The glycine cleavage system H protein sets a binder a problem of mixed chemistry. Along its exposed strands, acidic side chains lie beside aromatic and aliphatic ones, so a partner must cover nonpolar surface without stranding charges away from water.

The target sequence is: MAKVGKYDLPDDLHHHKGHMWARLEGDILVVGLNDFAQQLAGEVSFVELPMEGDEVKQDEVVGTIETGKWVQKVCAPVAGAITEVNTELEDEATLINTDPYGDGWIFKMTISDKSEIGQLMQGEAAVEWLKKEIAEHEPK

The starting design, a 64-residue minibinder with two helices joined by a loop, is: EEFLAYLTPYERASYYHMRDLFENGDPELNGYEPMTDEEAEEFFRQFEQRLRRRARRRLLRLLQ

Here is the predicted structure of the unmutated complex.
């Protein structure tokens, strides 16, 4: 588990510029919100989940995460179709806050074009990207 | 409005929460830059459209 400043950024995941992490499990991508974004957003009140069967394009906003003062976009990191959503978030939306890389996952999807995974950040590129995001967006 | 009756209870609560955020202020979106009034209206409209589309799909599945 890599850290960037005080934030966890697992080095075995792919990372999307909208602060979505993506884990490849076989032919299915599991997607959630990274630690930086959930800490900045604060305690999650509601999650707008996509619907199974939704066809989505890369970067498309497919849902939202709502806090008391913040709306966080939920983006599709690659094109594909939604296969599963985490309905436990409707009972315990704060799983996004307490376990962002585990039980806080938001949706699973197929991958229409595997080359789009290669466009996502990982490893050193993801670390350097998050350093810039922290410098630009973290409160002083 | 009539579409609200086709939302799940959770979606309806989310809709009212989101509407309150947009009516009572400029919610921060993905950071520290506020949306213009036009951007906020478009964002909320897209949110409503997604909810309407999903409600319609659930209804059609029940009718098949």
């Amino acid at each position: 588990m890599a850290k960037v400043g005080k934030y966890d950024l697992p080095d075995d995941l792919h990372h999307h510029k909208g602060h979505m992490w993506a884990r490849l499990e076989g032919d299915i991508l599991v997607v959630g919100l990274n630690d930086f974004a959930q800490q900045l957003a604060g305690e999650v009140s509601f999650v707008e989940l996509p619907m199974e069967g939704d066809e989505v394009k890369q970067d498309e906003v497919v849902g939202t995460i709502e806090t008391g003062k913040w709306v966080q976009k939920v983006c599709a990191p690659v094109a594909g179709a939604i296969t599963e959503v985490n309905t436990e978030l409707e009972d315990e939306a704060t799983l996004i806050n307490t376990d962002p890389y585990g039980d806080g996952w938001i949706f699973k999807m197929t991958i229409s074009d595997k080359s789009e995974i290669g466009q996502l950040m990982q490893g050193e590129a993801a670390v350097e990207w998050l350093k810039k995001e922290i410098a630009e967006h973290e409160p002083k | 409005e009539e579409f609200l009756a086709y939302l799940t209870p959770y979606e309806r609560a989310s809709y009212y929460h989101m509407r309150d955020l947009f009516e009572n202020g400029d919610p921060e979106l993905n950071g520290y830059e506020p949306m213009t009034d036009e951007e906020a209206e478009e964002f909320f409209r897209q949110f409503e459209q997604r909810l309407r589309r999903r409600a319609r799909r659930r209804l059609l599945r029940l009718l098949q």

All structures and changes in binding described here are computed predictions, not measurements.

The first round sets E28S, in the binder's loop, against the starting design, and predicted binding is a tie. E28 makes a backbone-to-backbone hydrogen bond with target V71, whereas serine only grazes target K69 and W70. That bond seems dispensable here, and the starting design remains the current lead.

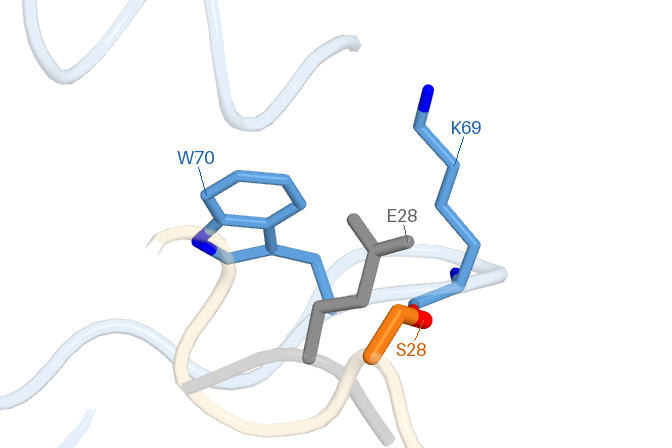
E28S near target K69 and W70, with the old side chain gray, the new one orange and target residues blue. These views use one predicted model apiece and draw its polar contacts as dashes; the text follows the consensus of the predictions, so the two can differ.

Predicted affinity for the R61F variant stays about the same. This arginine, near the end of helix 2, only brushes target M51 and E52, and phenylalanine finds no lasting partner. Binder R54 loses its salt bridges to target E48 and D54 at no evident cost.

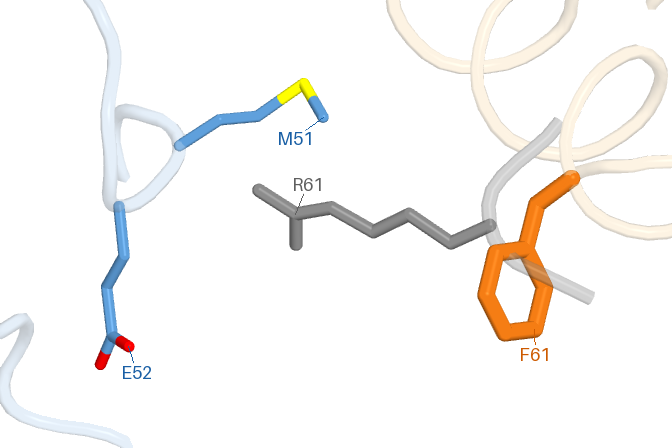
R61F with target M51 and E52.

Next to the current lead, the helix 2 variant R50S is predicted to bind far worse. Arginine pairs with target E48 and rests against target V62, while serine offers E48 only a hydrogen bond. Binder R54 loses its salt bridges too, but the previous round tolerates that, which points to R50 itself.

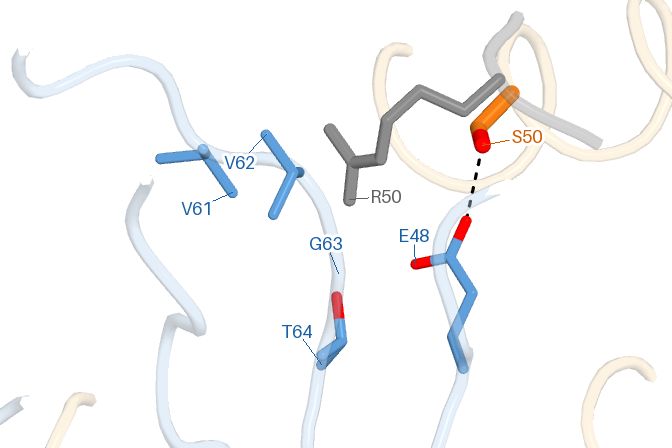
R50S with target E48, V62 and T64.

E28P with R54K roughly ties the current lead in modelled binding. Proline trades the hydrogen bond to target V71 for packing. Lysine keeps hold of target M51 and the L49 backbone but gives up arginine's other contacts, again suggesting that salt bridges from this position add little.

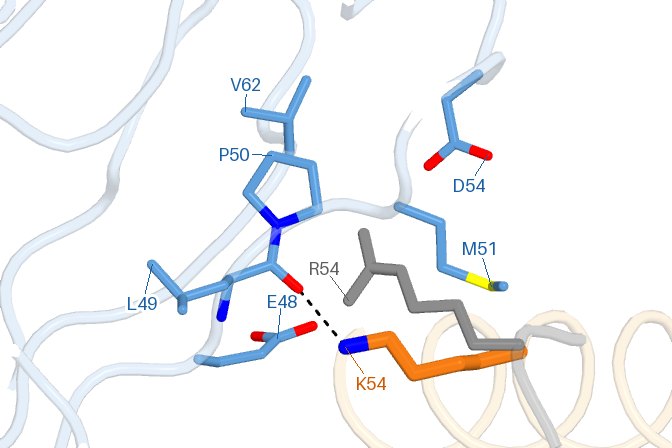
R54K with target E48, L49, M51 and D54.

With Y10R, in helix 1, predicted affinity is essentially unchanged. Both side chains lie against target F46. Arginine exchanges a hydrogen bond to the target's V47 backbone for one to its E90 backbone, and pairs with target D91. Binder A13 and H17 lose their contacts, so gains and losses may cancel.

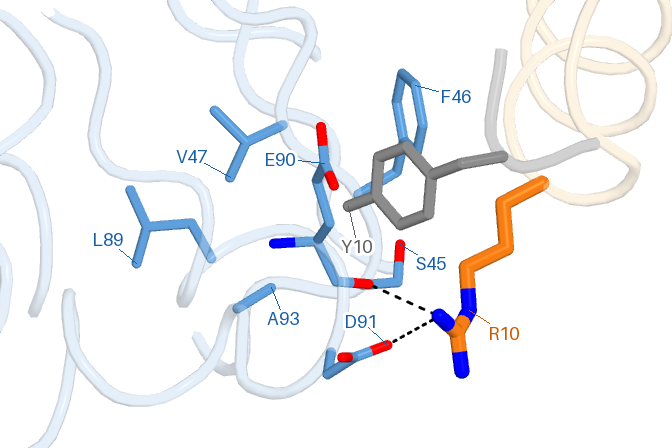
Y10R with target F46, V47, E90 and D91.

The M18K variant is expected to bind about as well as the current lead, still the starting design. From helix 1, methionine covers target T64, E66 and V71. Lysine leaves V71, hydrogen-bonds to T64 and forms a salt bridge with E66, perhaps only repaying the cost of removing water from the charges.

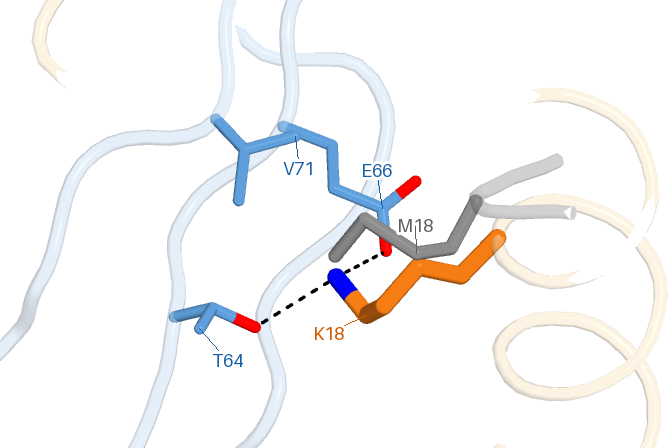
M18K with target T64, E66 and V71.

For S14M with G31L against the current lead, the predicted advantage goes to the variant, and both mutations are carried forward. In helix 1, methionine drops serine's hydrogen bond to target E66 but spans target F46 and E48. In the loop, leucine packs against target W70, which glycine scarcely reaches. Added nonpolar contact plausibly helps, though neither mutation can be credited alone.

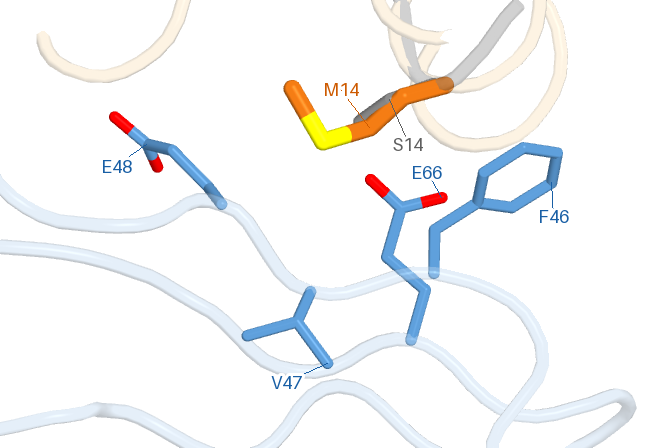
S14M with target F46, E48 and E66.

Predicted affinity for the R50Y variant falls steeply. Arginine's salt bridge to target E48 is beyond a neutral tyrosine, and the variant cannot be placed reliably on the target, so its contacts are unknown. With both a small and a large neutral residue faring badly, the position appears to need arginine's charge and reach.

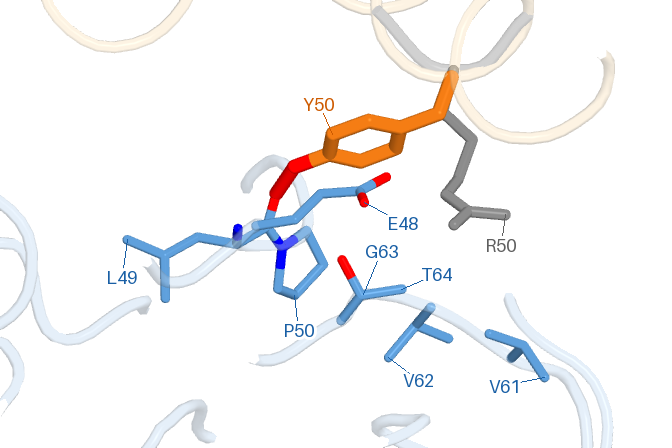
R50Y with target E48, V62 and T64.

Beside the current lead, R54K alone is modelled to bind about equally well. Either side chain hydrogen-bonds to the backbone of target L49 and lies along target M51, tasks that a long chain with a terminal donor seems enough to perform. The lead keeps arginine.

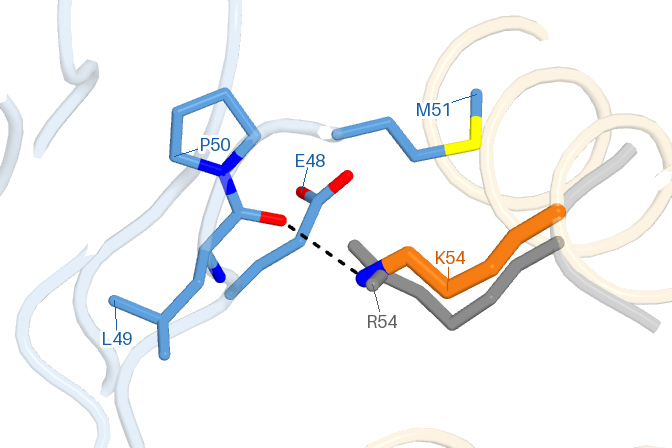
R54K with target L49, P50 and M51.

N30G against the current lead is a draw in predicted binding, and is not retained. The loop asparagine merely skims target K69, W70 and V71, while glycine makes a backbone hydrogen bond with V71. Binder L31 gains target H19, F36 and A37 as binder Y32 loses packing with target W70 and H137, apparently an even exchange.

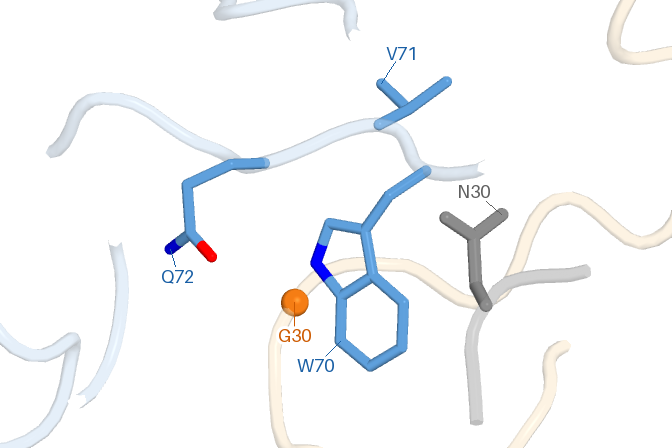
N30G with target W70, V71 and Q72, the old binder laid onto the new pose.

With M14R and M18I together, predicted affinity drops sharply. Arginine leaves methionine's place on target F46 to form salt bridges with target E48 and E66. Isoleucine keeps packing against target E66 and V71 but loses target T64 and a backbone hydrogen bond to E66. Binder A13 also leaves F46. The new ion pairs may not compensate for uncovering that ring, but the two mutations' effects cannot be separated.

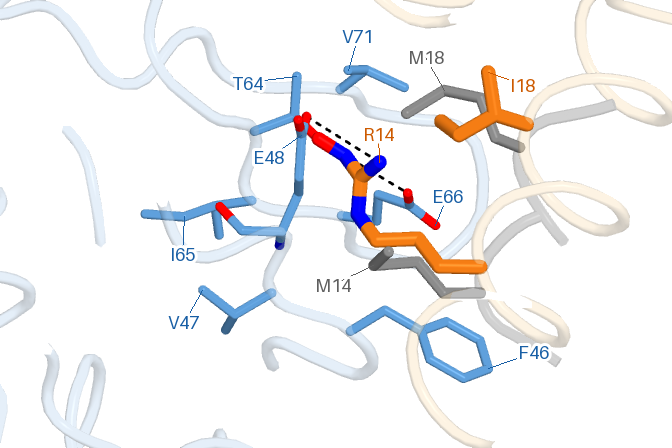
M14R and M18I with target F46, E48, T64, E66 and V71.

Compared with the current lead, the Y32E variant is predicted to bind better, and it takes over. The loop tyrosine lies among target H19, L40, W70 and H137 and hydrogen-bonds to target E133; glutamate instead forms a salt bridge with target K73. Binder M18 loses some contacts, but binder E28, L29 and N30 gain holds on target V71, K73 and A37, respectively. The benefit may come from the reseated loop as well as the charge pair.

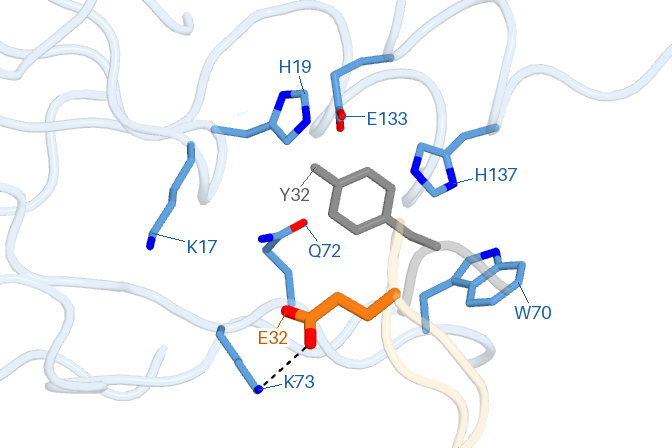
Y32E with target H19, W70, K73 and H137.

When E28S is set against this lead, the predicted advantage stays with the lead. Serine preserves both the packing against target W70 and the backbone bond to target V71, so local contacts do not explain the decline. Binder E32, however, loses target K73, an indirect cost that could not arise in the first round.

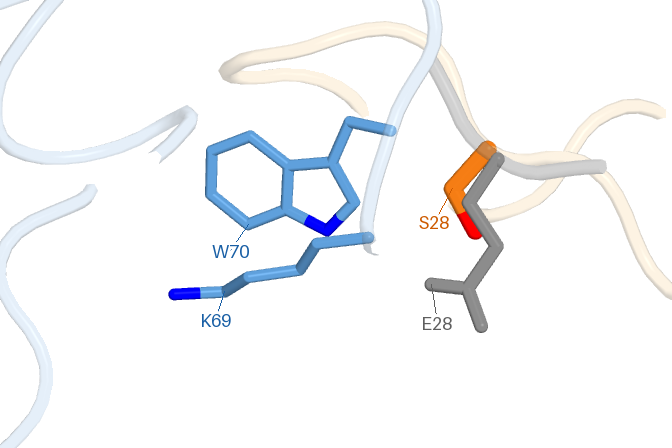
E28S with target K69 and W70.

Predicted affinity goes down for H17R with D37E. In helix 1, arginine keeps histidine's packing against target F46 and E66 and turns the hydrogen bond to E66 into a salt bridge. Binder position 37, in helix 2, has no stable target partner in either form. The contacts give no clear reason for the loss.

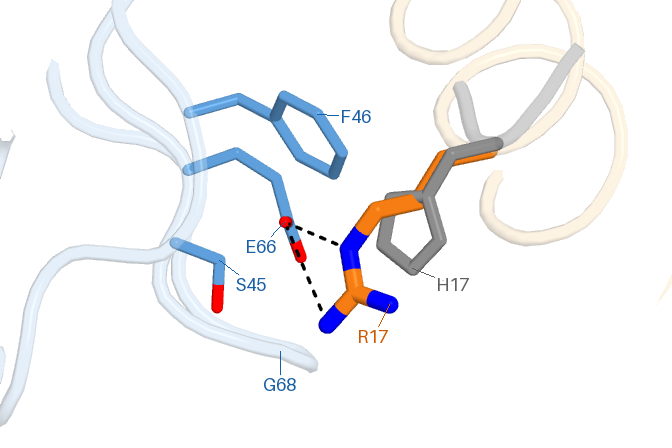
H17R with target F46 and E66.

Relative to the current lead, N30G is now expected to bind worse. Here asparagine hydrogen-bonds to target Q72 and the A37 backbone and nestles against target A41. Glycine retains only the backbone bond to target V71. The mutation probably costs more than before because the side chain now has partners to lose.

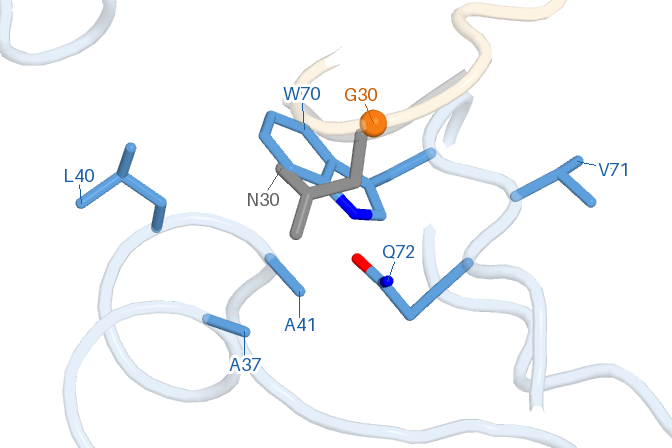
N30G with target A37, A41, V71 and Q72.

Between P34F and the current lead, predicted binding favors the lead by a wide margin. The loop proline makes no steady contact, while phenylalanine reaches target W70. Yet binder E28 loses its backbone bond to target V71, and binder L29 leaves target V71 and K73. Proline's rigid ring may serve by holding the loop in register.

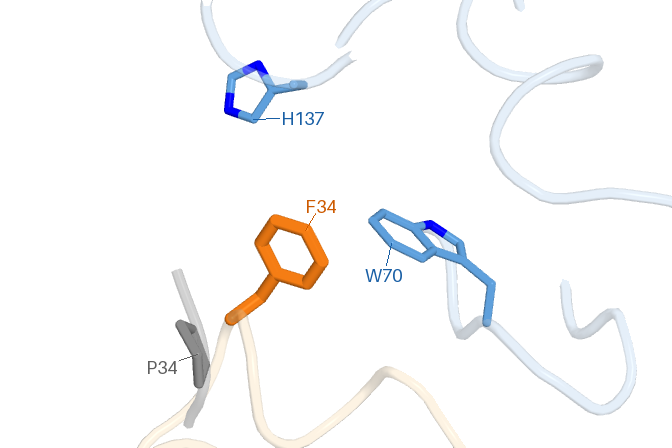
P34F with target W70 and H137.

The best design carries S14M, G31L and Y32E. Its interface is modelled with confidence, and it is predicted to bind far better than the start.

Its sequence is: EEFLAYLTPYERAMYYHMRDLFENGDPELNLEEPMTDEEAEEFFRQFEQRLRRRARRRLLRLLQ

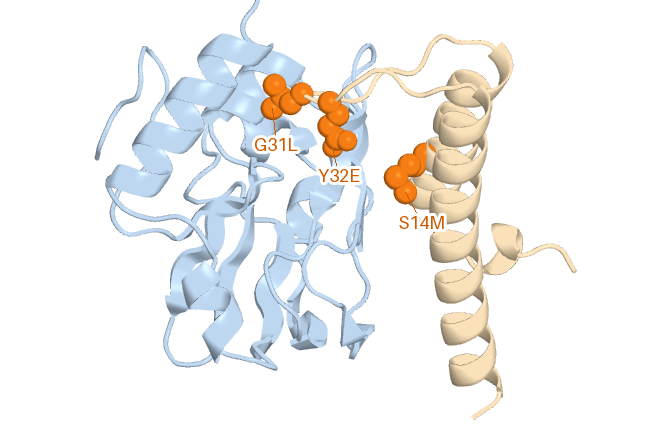
The final complex, with the target pale blue, the binder pale orange and the side chains changed by S14M, G31L and Y32E as orange spheres.

The predictions favor a binder that covers this target's nonpolar patches and pairs charges selectively. On helix 1, binder Y10, A13, M14 and H17 surround target F46. On helix 2, binder F43 covers target T64, V71 and K73, and R50 meets target E48; position 54 accepts arginine or lysine. In the binder's loop, the preferred set is glutamate at 28, leucine at 29 against target V71, asparagine at 30 bonding to target Q72, leucine at 31 against target F36 and L40, glutamate at 32 facing target K73, and proline at 34.

They disfavor neutral replacements for binder R50, trimming E28 or N30 once the loop is seated, and a bulky ring in place of P34. Extra positive charge on helix 1 brings no predicted gain in any variant tried, even though it forms salt bridges with the target's acids.